Biochemist: The target is the ribosome maturation factor RimM PRC barrel domain-containing protein from unclassified Lachnospiraceae, possibly just one domain of it: MIGMHVFTEDGTEFGTLRDVLETGANDVYIIDTTDGKEVLVPAIKQCILNVDIEEQKMTIHLLEGLV

The starting binder is an antibody Fv: VH: EVQLVQSGAEVKKPGSSVKVSCKASGYTGRIMPIHWVRQAPGQSLEWIGYIILNIDIKDYNQKFKNRATLTVDNPTNTAYMELSSLRSEDTAFYYCVNLIKDEDYWGQGTLVTVSS VL: DIQLTQSPSTLSASVGDRVTITCRASESISEENYSFLTWFQQKPGKAPKLLMYATSNLGSGVPSRFSGSGSGTEFTLTISSLQPDDFATYYCQQESLLLWSFGQGTKVEVK

Predicted complex (target, then binder):
């Protein structure tokens, strides 16, 4: 999964998955955005819409307040 | 199994700084979040902030943001918490903590005493 | 910033009593808010120990007399039949994207 390309649900490239973090809550995806920032995205079904292993693509929904 | 071992007790004067270390061992993952929590004698737990080993991402409780500095030395798997401009109210046990779902690992605690 | 308030602050009880501790949050705690409620137990002179995670799940090795429930802004920890080992201070804790908050604690002491 690390290095996977991350897109928002409208098809816009958002960034690249840098790492996956285990926490006391849900897992957290650490994403390096295309504009050079770091964003933490919760690995929950509401946020992680699709993971395509063959294409190395992930589609996410950004909850209000995450970006 | 994960173990967190902290540096020894410190006695400090007001206005000085203290730096507490937390060495992680038995960890096999790529990255590990280390939280810092303090507790004044007979008082409640208070969260200071977190830092992630091997990736150096961190954040702070706003209360401590101007006085606390979290750092890591990744080759030694050691996290550090530095607190500056010490006051008597900073006298507390300081813990490093890793929490993943149903498992928690706490350092043994470091007593920092601030007195004139 | 989610603030957690526990009640009562201190509770006197006897072995065998049913004990209920309340934790109230200033904002809703839910998976949709990527926020989770945890309970810790702490005995004098020791570090806290995980008791419950994700509201109602027992931590490793925790006896089944402990149970947790709640949603939204109100959560409870219940001890169905208090044992001598259960006299301790209990803290609720919230985590959201690695940010933590603690309740002020509830001390359960012998009557």
């Amino acid at each position: 999964m690390i290095g996977m390309h991350v897109f928002t649900e409208d098809g816009t490239e958002f960034g690249t998955l840098r790492d996956v973090l285990e926490t006391g809550a849900n897992d957290v995806y650490i994403i390096d955005t295309t504009d050079g920032k770091e964003v933490l995205v919760p690995a929950i079904k509401q946020c992680i819409l699709n993971v395509d292993i063959e294409e190395q693509k992930m589609t996410i929904h950004l909850l209000e307040g995450l970006v | 199994e994960v173990q967190l071992v902290q540096s020894g007790a410190e006695v400090k004067k007001p206005g000085s700084s203290v730096k507490v270390s937390c060495k992680a061992s038995g960890y096999t993952g790529r990255i590990m979040p280390i939280h810092w929590v303090r507790q004044a004698p007979g008082q409640s737990l208070e969260w200071i902030g977190y830092i992630i080993l091997n990736i150096d991402i961190k954040d702070y409780n706003q209360k401590f943001k101007n006085r606390a500095t979290l750092t890591v030395d990744n080759p030694t798997n050691t996290a550090y918490m530095e607190l500056s401009s010490l006051r008597s109210e900073d006298t507390a046990f300081y813990y490093c903590v890793n929490l993943i779902k149903d498992e928690d690992y706490w350092g043994q605690g470091t007593l920092v005493t601030v007195s004139s | 910033d989610i603030q957690l308030t526990q009640s009562p602050s201190t509770l006197s009880a006897s072995v065998g009593d049913r004990v209920t501790i309340t934790c109230r949050a200033s904002e809703s705690i839910s998976e949709e808010n990527y926020s989770f409620l945890t309970w810790f137990q702490q005995k004098p002179g020791k570090a806290p120990k995980l008791l419950m995670y994700a509201t109602s799940n027992l931590g490793s090795g925790v006896p089944s007399r402990f149970s947790g429930s709640g949603s939204g802004t109100e959560f409870t920890l219940t001890i169905s039949s208090l044992q001598p080992d259960d006299f301790a201070t209990y803290y609720c804790q919230q985590e959201s994207l690695l940010l933590w908050s603690f309740g002020q604690g509830t001390k359960v002491e012998v009557k």

Where does it sit?

Structural biologist: Across target strands bearing hydrophobic Leu21, Val28, Ile30, Leu40 and Pro42 and charged Arg18, Asp19 and Glu38, and over the loop from Glu22 to Asn26. Binder residues carry VH or VL; all others are the target's. Numbering is sequential along each chain. Both the structures and the binding changes are computational predictions, not measurements.

Biochemist: What happens with VH Y50F and VL L98D?

Structural biologist: VH Tyr50 grazes Leu40, and VL Leu98 rests against Leu21 and Thr23. Predicted affinity decreases sharply. No reliable pose emerges, so I can only infer that a carboxylate is unwelcome beside hydrophobic Leu21.

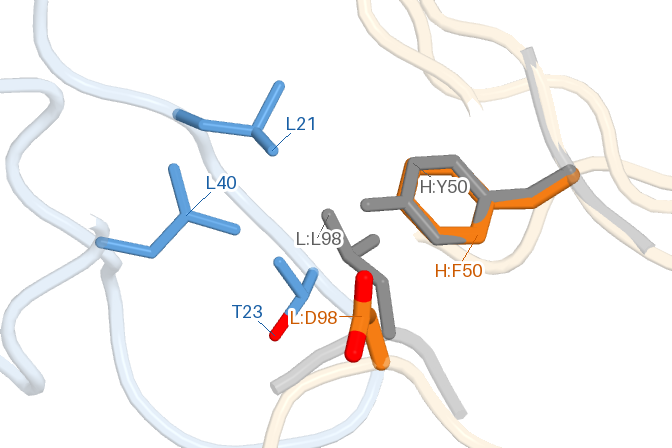
VL L98D and VH Y50F overlaid on the parent pose near Leu21, Thr23 and Leu40, with old side chains gray, new ones orange and target residues blue. Each close-up shows one of several predicted models, with close polar atoms joined by dashes; the text follows the consensus of the predictions, so the two can differ.

Biochemist: And VH E103F with VL Y34G?

Structural biologist: VH Glu103 has no stable contact, while VL Tyr34 in CDR-L1 lies against Pro42, Leu63 and Leu66. Computed binding goes up, and this variant becomes the parent sequence for further replacements. VH Phe103 also lacks a partner, and VL Gly34 skims Ala25, Asn26 and Ile44. VL Asn33 gains a hydrogen bond to Gln46, and VL Leu97 reaches Leu40. Removing the ring may let the loop settle, though either replacement could be responsible.

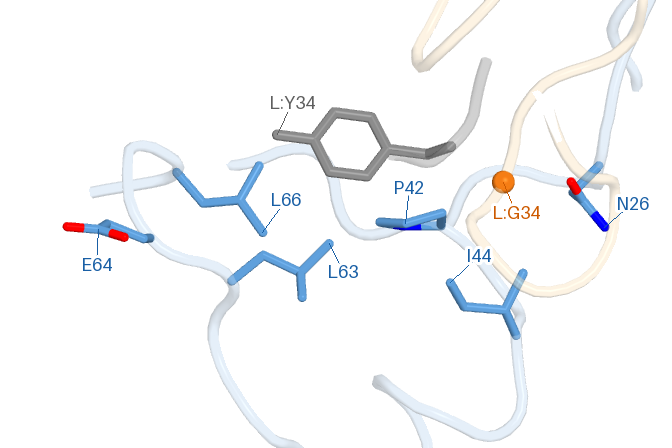
VL Y34G with Asn26, Pro42, Ile44, Leu63 and Leu66.

Biochemist: What about VH Y50F with VH I57F?

Structural biologist: In CDR-H2, VH Tyr50 brushes Leu40, and VH Ile57 contacts Ile30 and Glu38. The variant scores below the parent sequence. VH Phe50 has no lasting contact, VH Phe57 moves to Leu40, and VH Arg30 loses its salt bridge to Asp19. The bulkier side chain may shift the fit across the strands.

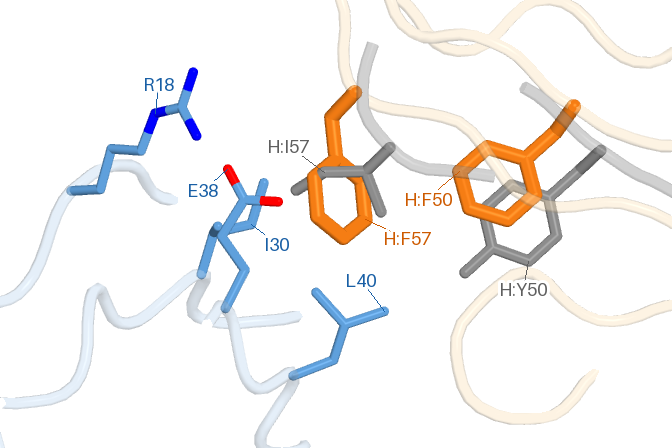
VH I57F and VH Y50F with Arg18, Ile30, Glu38 and Leu40.

Biochemist: How do VH I55K and VL G34N fare?

Structural biologist: VH Ile55 leans on Arg18 and Ile30; VL Gly34 skims Ala25, Asn26 and Ile44. There is a predicted loss. VH Lys55 keeps Ile30 and forms salt bridges to Asp19 and Glu38, but VL Asn34 finds no stable partner and the Gln46 hydrogen bond disappears. The new ion pairs may not repay the cost of stripping water from their charges.

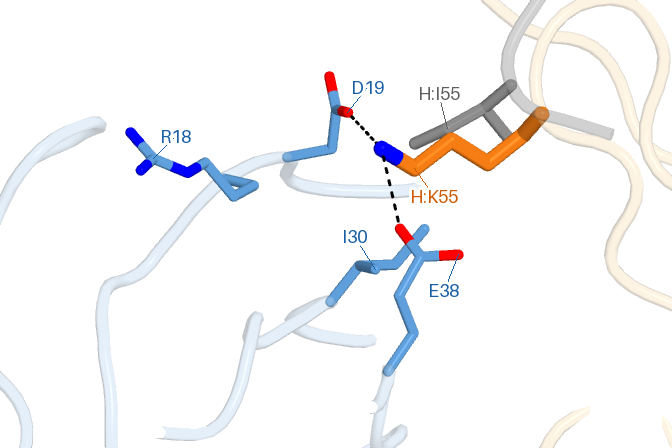
VH I55K among Arg18, Asp19, Ile30 and Glu38.

Biochemist: What of VL E95Y and VL L97D, in CDR-L3?

Structural biologist: VL Glu95 hydrogen-bonds to the Gly24 backbone and touches Ala25, while VL Leu97 covers Val28, Leu40 and Pro42. Computed binding goes down steeply, with no dependable pose. Plausibly the pair both removes a polar anchor and pushes charge onto a hydrophobic patch.

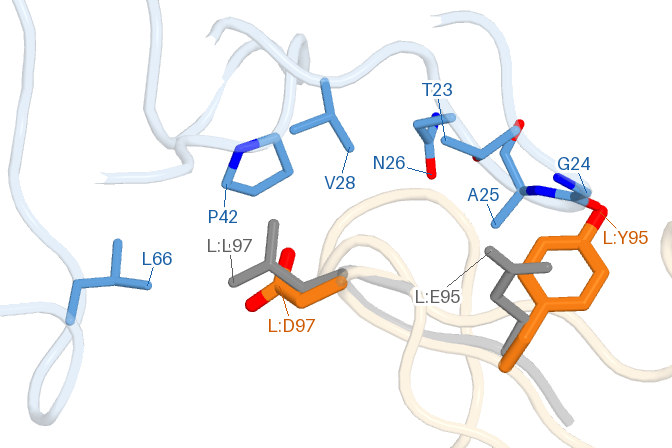
VL L97D and VL E95Y overlaid on the parent pose near Gly24, Ala25, Val28 and Pro42.

Biochemist: And VL G34L with VL F36Q?

Structural biologist: VL Gly34 lightly touches Ala25, Asn26 and Ile44, and VL Phe36 sits on Ala25. The pair is predicted to weaken binding greatly. VL Gln36 keeps Ala25, and VL Leu34 recovers the former tyrosine's partners, but the Gln46 hydrogen bond and VL Leu97's contact with Leu40 vanish. That suggests bulk at VL 34 disturbs its neighbours, although losing the aromatic ring may also matter.

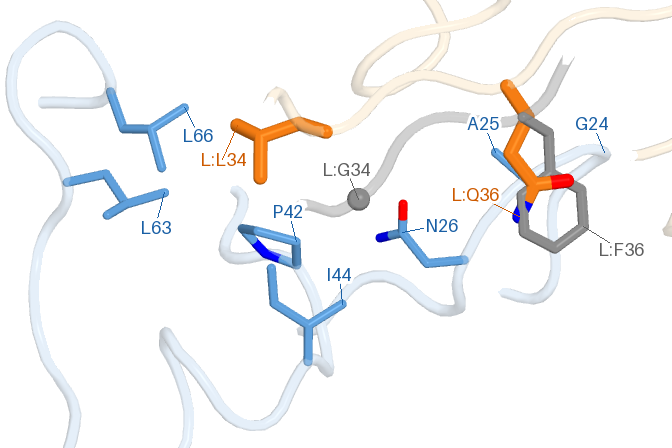
VL G34L and VL F36Q with Ala25, Pro42, Leu63 and Leu66.

Biochemist: What do VH I31S and VH I100T do?

Structural biologist: VH Ile31 in CDR-H1 lies against Asp19 and Leu21, and VH Ile100 in CDR-H3 against Glu22. Predicted affinity increases, and both replacements join the parent sequence. VH Ser31 hydrogen-bonds to Asp19 through backbone and side chain, while VH Thr100 keeps Glu22. Other contacts shift, with VH Lys101 gaining Ala25 but losing a salt bridge to Asp27. Small hydroxyl residues probably suit these acidic partners better than isoleucine.

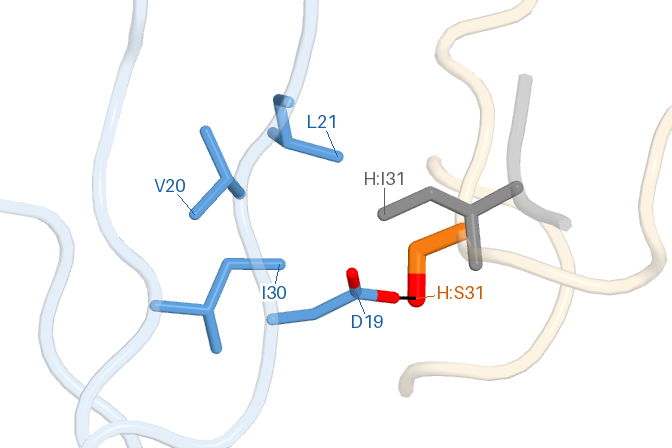
VH I31S beside Asp19, Val20, Leu21 and Ile30.

Biochemist: How about VH I52E and VL N33L?

Structural biologist: VH Ile52 presses on Leu21, and VL Asn33 sits at the edge of Ile44 and Gln46. Computed binding goes down. VH Glu52 still meets Leu21 and VL Leu33 grazes Ile44, but VH Ser31 loses its hydrogen bonds to Asp19. A charge against leucine may unsettle that neighbourhood.

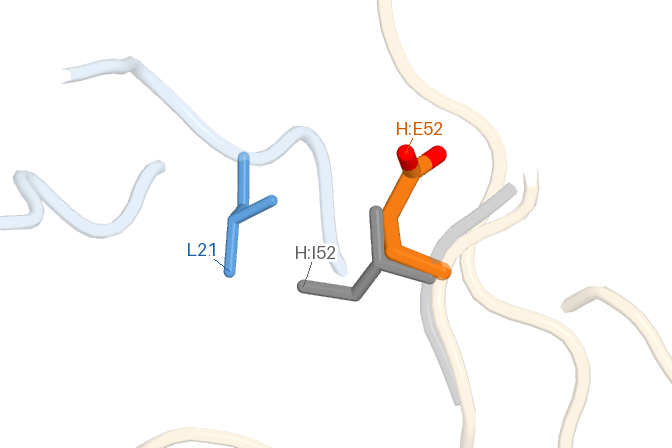
VH I52E beside Leu21, with the parent overlaid on the variant's pose.

Biochemist: And VH N54R with VL S35N?

Structural biologist: VH Asn54 makes a backbone hydrogen bond to Arg18; VL Ser35 has no consistent contact. This gives a predicted loss. VH Arg54 only brushes Arg18, as VL Asn35 does Asn26. The lost bond and repulsion between the arginines are plausible causes.

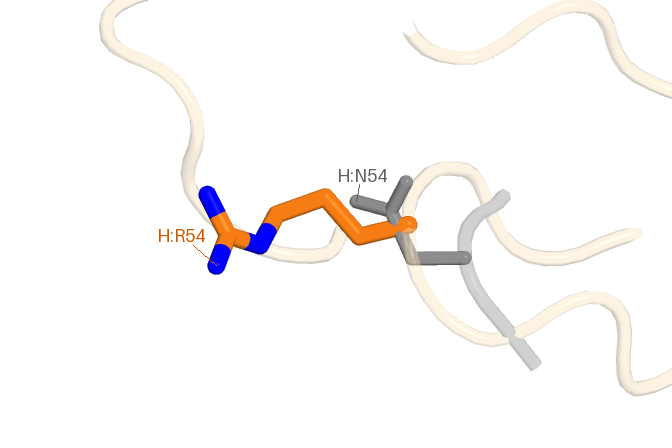
VH N54R, with no target residue near enough to draw.

Biochemist: What follows from VL N33S and VL L97P?

Structural biologist: VL Asn33 borders Ile44 and Gln46, and VL Leu97 covers Val28 and Pro42. Predicted affinity decreases. VL Ser33 skims Ile44, while VL Pro97 contacts Ala25 instead. Proline probably lacks the reach to cover the hydrophobic patch.

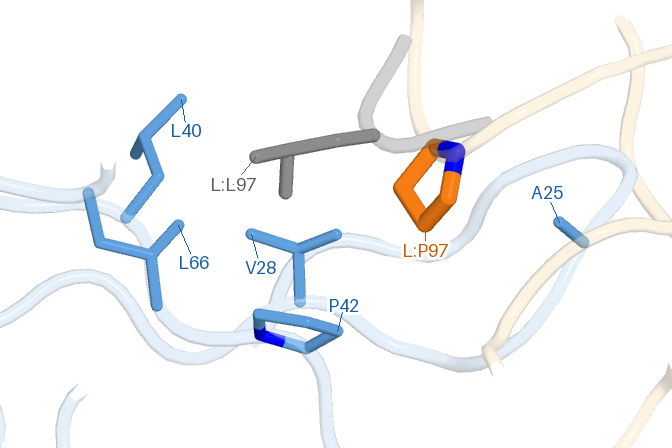
VL L97P with Ala25, Val28, Leu40 and Pro42.

Biochemist: And VH I57V plus VL L98S?

Structural biologist: VH Ile57 now rests on Glu38 and Leu40, and VL Leu98 on Thr23. The variant scores far below the parent sequence. VH Val57 retains both partners, whereas VL Ser98 merely grazes Leu40, and VL Leu97 loses Val28. I suspect the serine loosens CDR-L3 packing, but its effect isn't isolated.

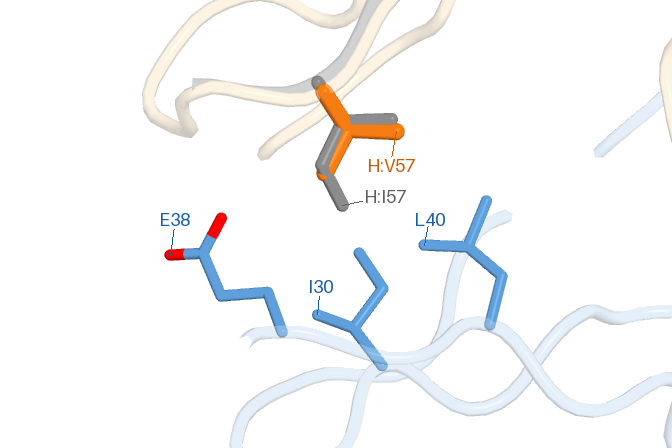
VH I57V near Ile30, Glu38 and Leu40.

Biochemist: What about VH I55V with VL S96N?

Structural biologist: VH Ile55 contacts Arg18 and Ile30, while VL Ser96 has no stable partner. There is a predicted gain, so both enter the parent sequence. VH Val55 keeps only Ile30, and VL Asn96 makes no lasting contact either. The contacts don't explain this improvement.

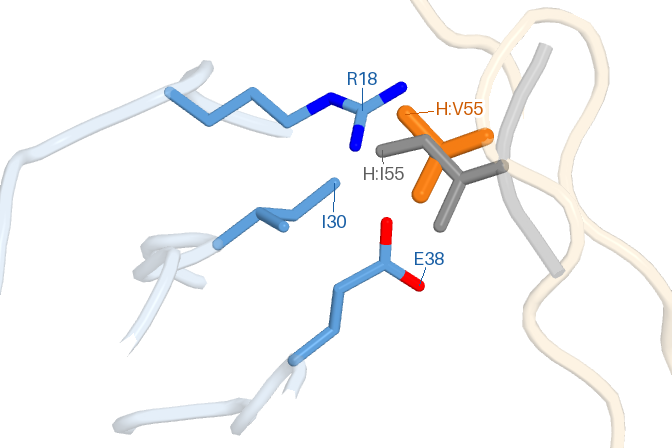
VH I55V near Arg18, Ile30 and Glu38.

Biochemist: How do VH S31K and VH K101N compare?

Structural biologist: VH Ser31 hydrogen-bonds to Asp19; VH Lys101 pairs backbones with Thr23 and touches Ala25. The replacements are predicted to weaken binding. VH Lys31 trades the hydrogen bonds for a salt bridge, and VH Asn101 keeps the backbone bond but loses Ala25. Asp19 may prefer a compact hydrogen-bonding partner to a long, flexible cation.

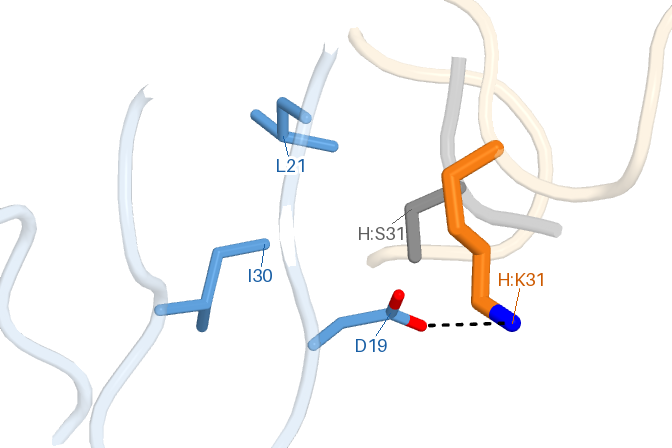
VH S31K with Asp19, Leu21 and Ile30.

Biochemist: And VH Y50G with VL E32D?

Structural biologist: Both old residues make glancing contacts, VH Tyr50 with Leu40 and VL Glu32 with Ile44 and Gln46. Computed binding goes down. VL Asp32 behaves like the glutamate, while VH Gly50 loses touch with the target. The tyrosine may support neighbouring binder loops, though the contacts reveal little.

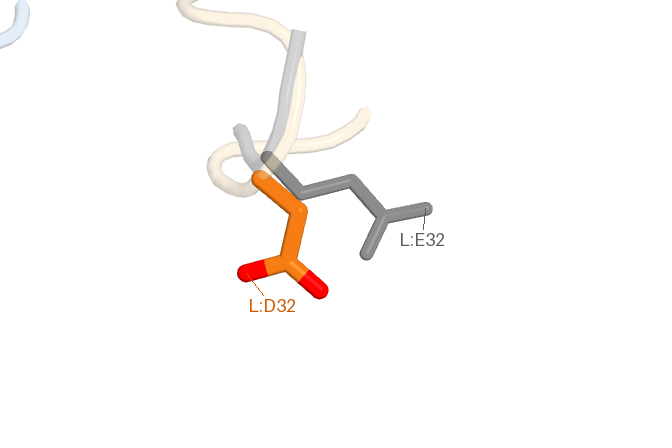
VL E32D, with no target residue within drawing distance.

Biochemist: What happens with VH Y50E and VL T38H?

Structural biologist: VH Tyr50 brushes Leu40, and VL Thr38 just reaches Gly24. The predicted loss is large. VH Glu50 has no stable contact, VL His38 presses on Gly24, and VH Lys101 loses Ala25. Histidine may crowd the target loop, or glutamate may sit badly near hydrophobic surface.

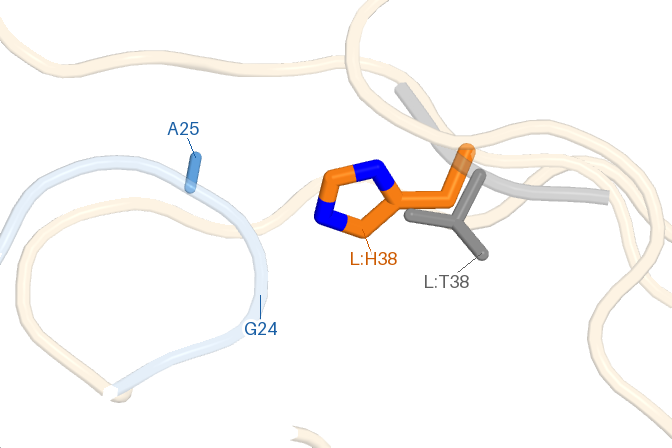
VL T38H beside Gly24 and Ala25.

Biochemist: And VH S31N with VL L98D?

Structural biologist: VH Ser31 bonds to Asp19, and VL Leu98 lies on Thr23. Predicted affinity decreases sharply, and no trustworthy pose remains. Both variants containing VL Asp98 behave this way, making that charge the likelier cause.

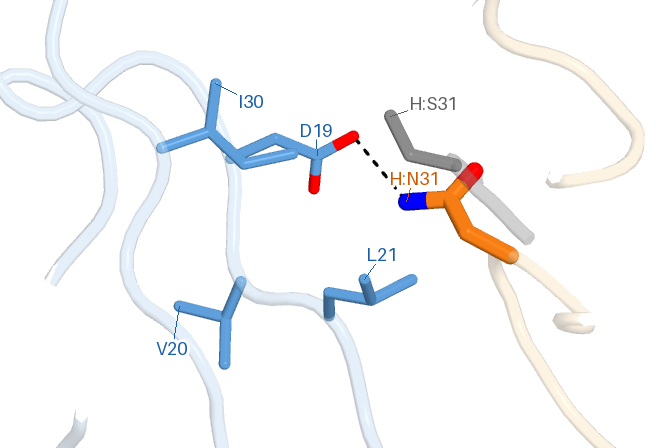
VH S31N with Asp19, Val20, Leu21 and Ile30.

Biochemist: What about VH K101P and VL L98V?

Structural biologist: VH Lys101 touches Ala25 and bonds to the backbone of Thr23, which VL Leu98 also contacts. Computed binding is essentially unchanged, and the parent sequence stays. VH Pro101, lacking an amide hydrogen, loses the bond but rests on Gly24. VL Val98 lightly touches Leu21, Thr23, Val28 and Leu40. Staying hydrophobic at VL 98 may suffice, though opposing effects could cancel.

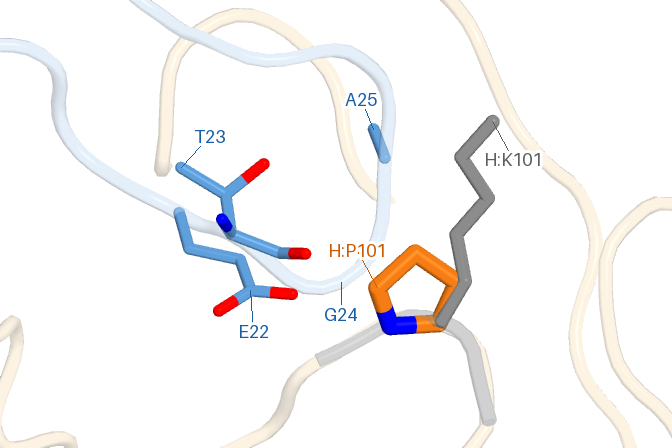
VH K101P along Glu22, Thr23, Gly24 and Ala25.

Biochemist: Which design is best overall?

Structural biologist: The one carrying VH I31S, I55V, I100T and E103F with VL Y34G and S96N. Its modelled interface is confident, and its predicted affinity is far above that of the starting binder: VH: EVQLVQSGAEVKKPGSSVKVSCKASGYTGRSMPIHWVRQAPGQSLEWIGYIILNVDIKDYNQKFKNRATLTVDNPTNTAYMELSSLRSEDTAFYYCVNLTKDFDYWGQGTLVTVSS VL: DIQLTQSPSTLSASVGDRVTITCRASESISEENGSFLTWFQQKPGKAPKLLMYATSNLGSGVPSRFSGSGSGTEFTLTISSLQPDDFATYYCQQENLLLWSFGQGTKVEVK

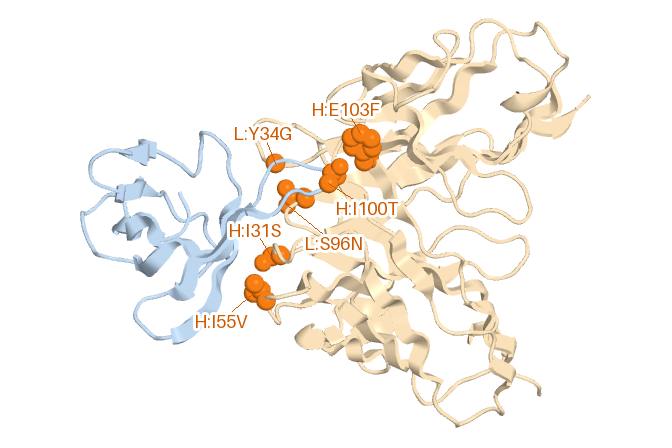
The whole final complex, with the target pale blue, the binder pale orange and side chains differing from the start as orange spheres.

Biochemist: So what does this target want from a binder?

Structural biologist: The replacements come in pairs, so individual preferences are inferences. Over the target strands, the predictions favor moderately sized hydrophobic residues: VH Pro33 and VH Ile52 on Leu21, VH Val55 on Ile30, VH Ile57 on Leu40, and VL Leu97 on Val28 and Pro42, with leucine or valine at VL 98.

They favor holding the target loop by its backbone, through hydrogen bonds from VH Leu99 and VL Glu95 to Gly24, with VL Phe36 against Ala25 and Asn26. The bond from VH Lys101 to Thr23 appears more negotiable. At the acidic residues they favor VH Arg30 and a small VH Ser31 beside Asp19, and VH Thr100 beside Glu22. They also favor keeping VH Tyr50, and glycine at VL 34, which may let VL Asn33 reach Gln46.

They disfavor acidic side chains at VH 50, VH 52, VL 97 and VL 98, bulk at VL 34, and lysine at VH 31 or VH 55, even where it adds salt bridges.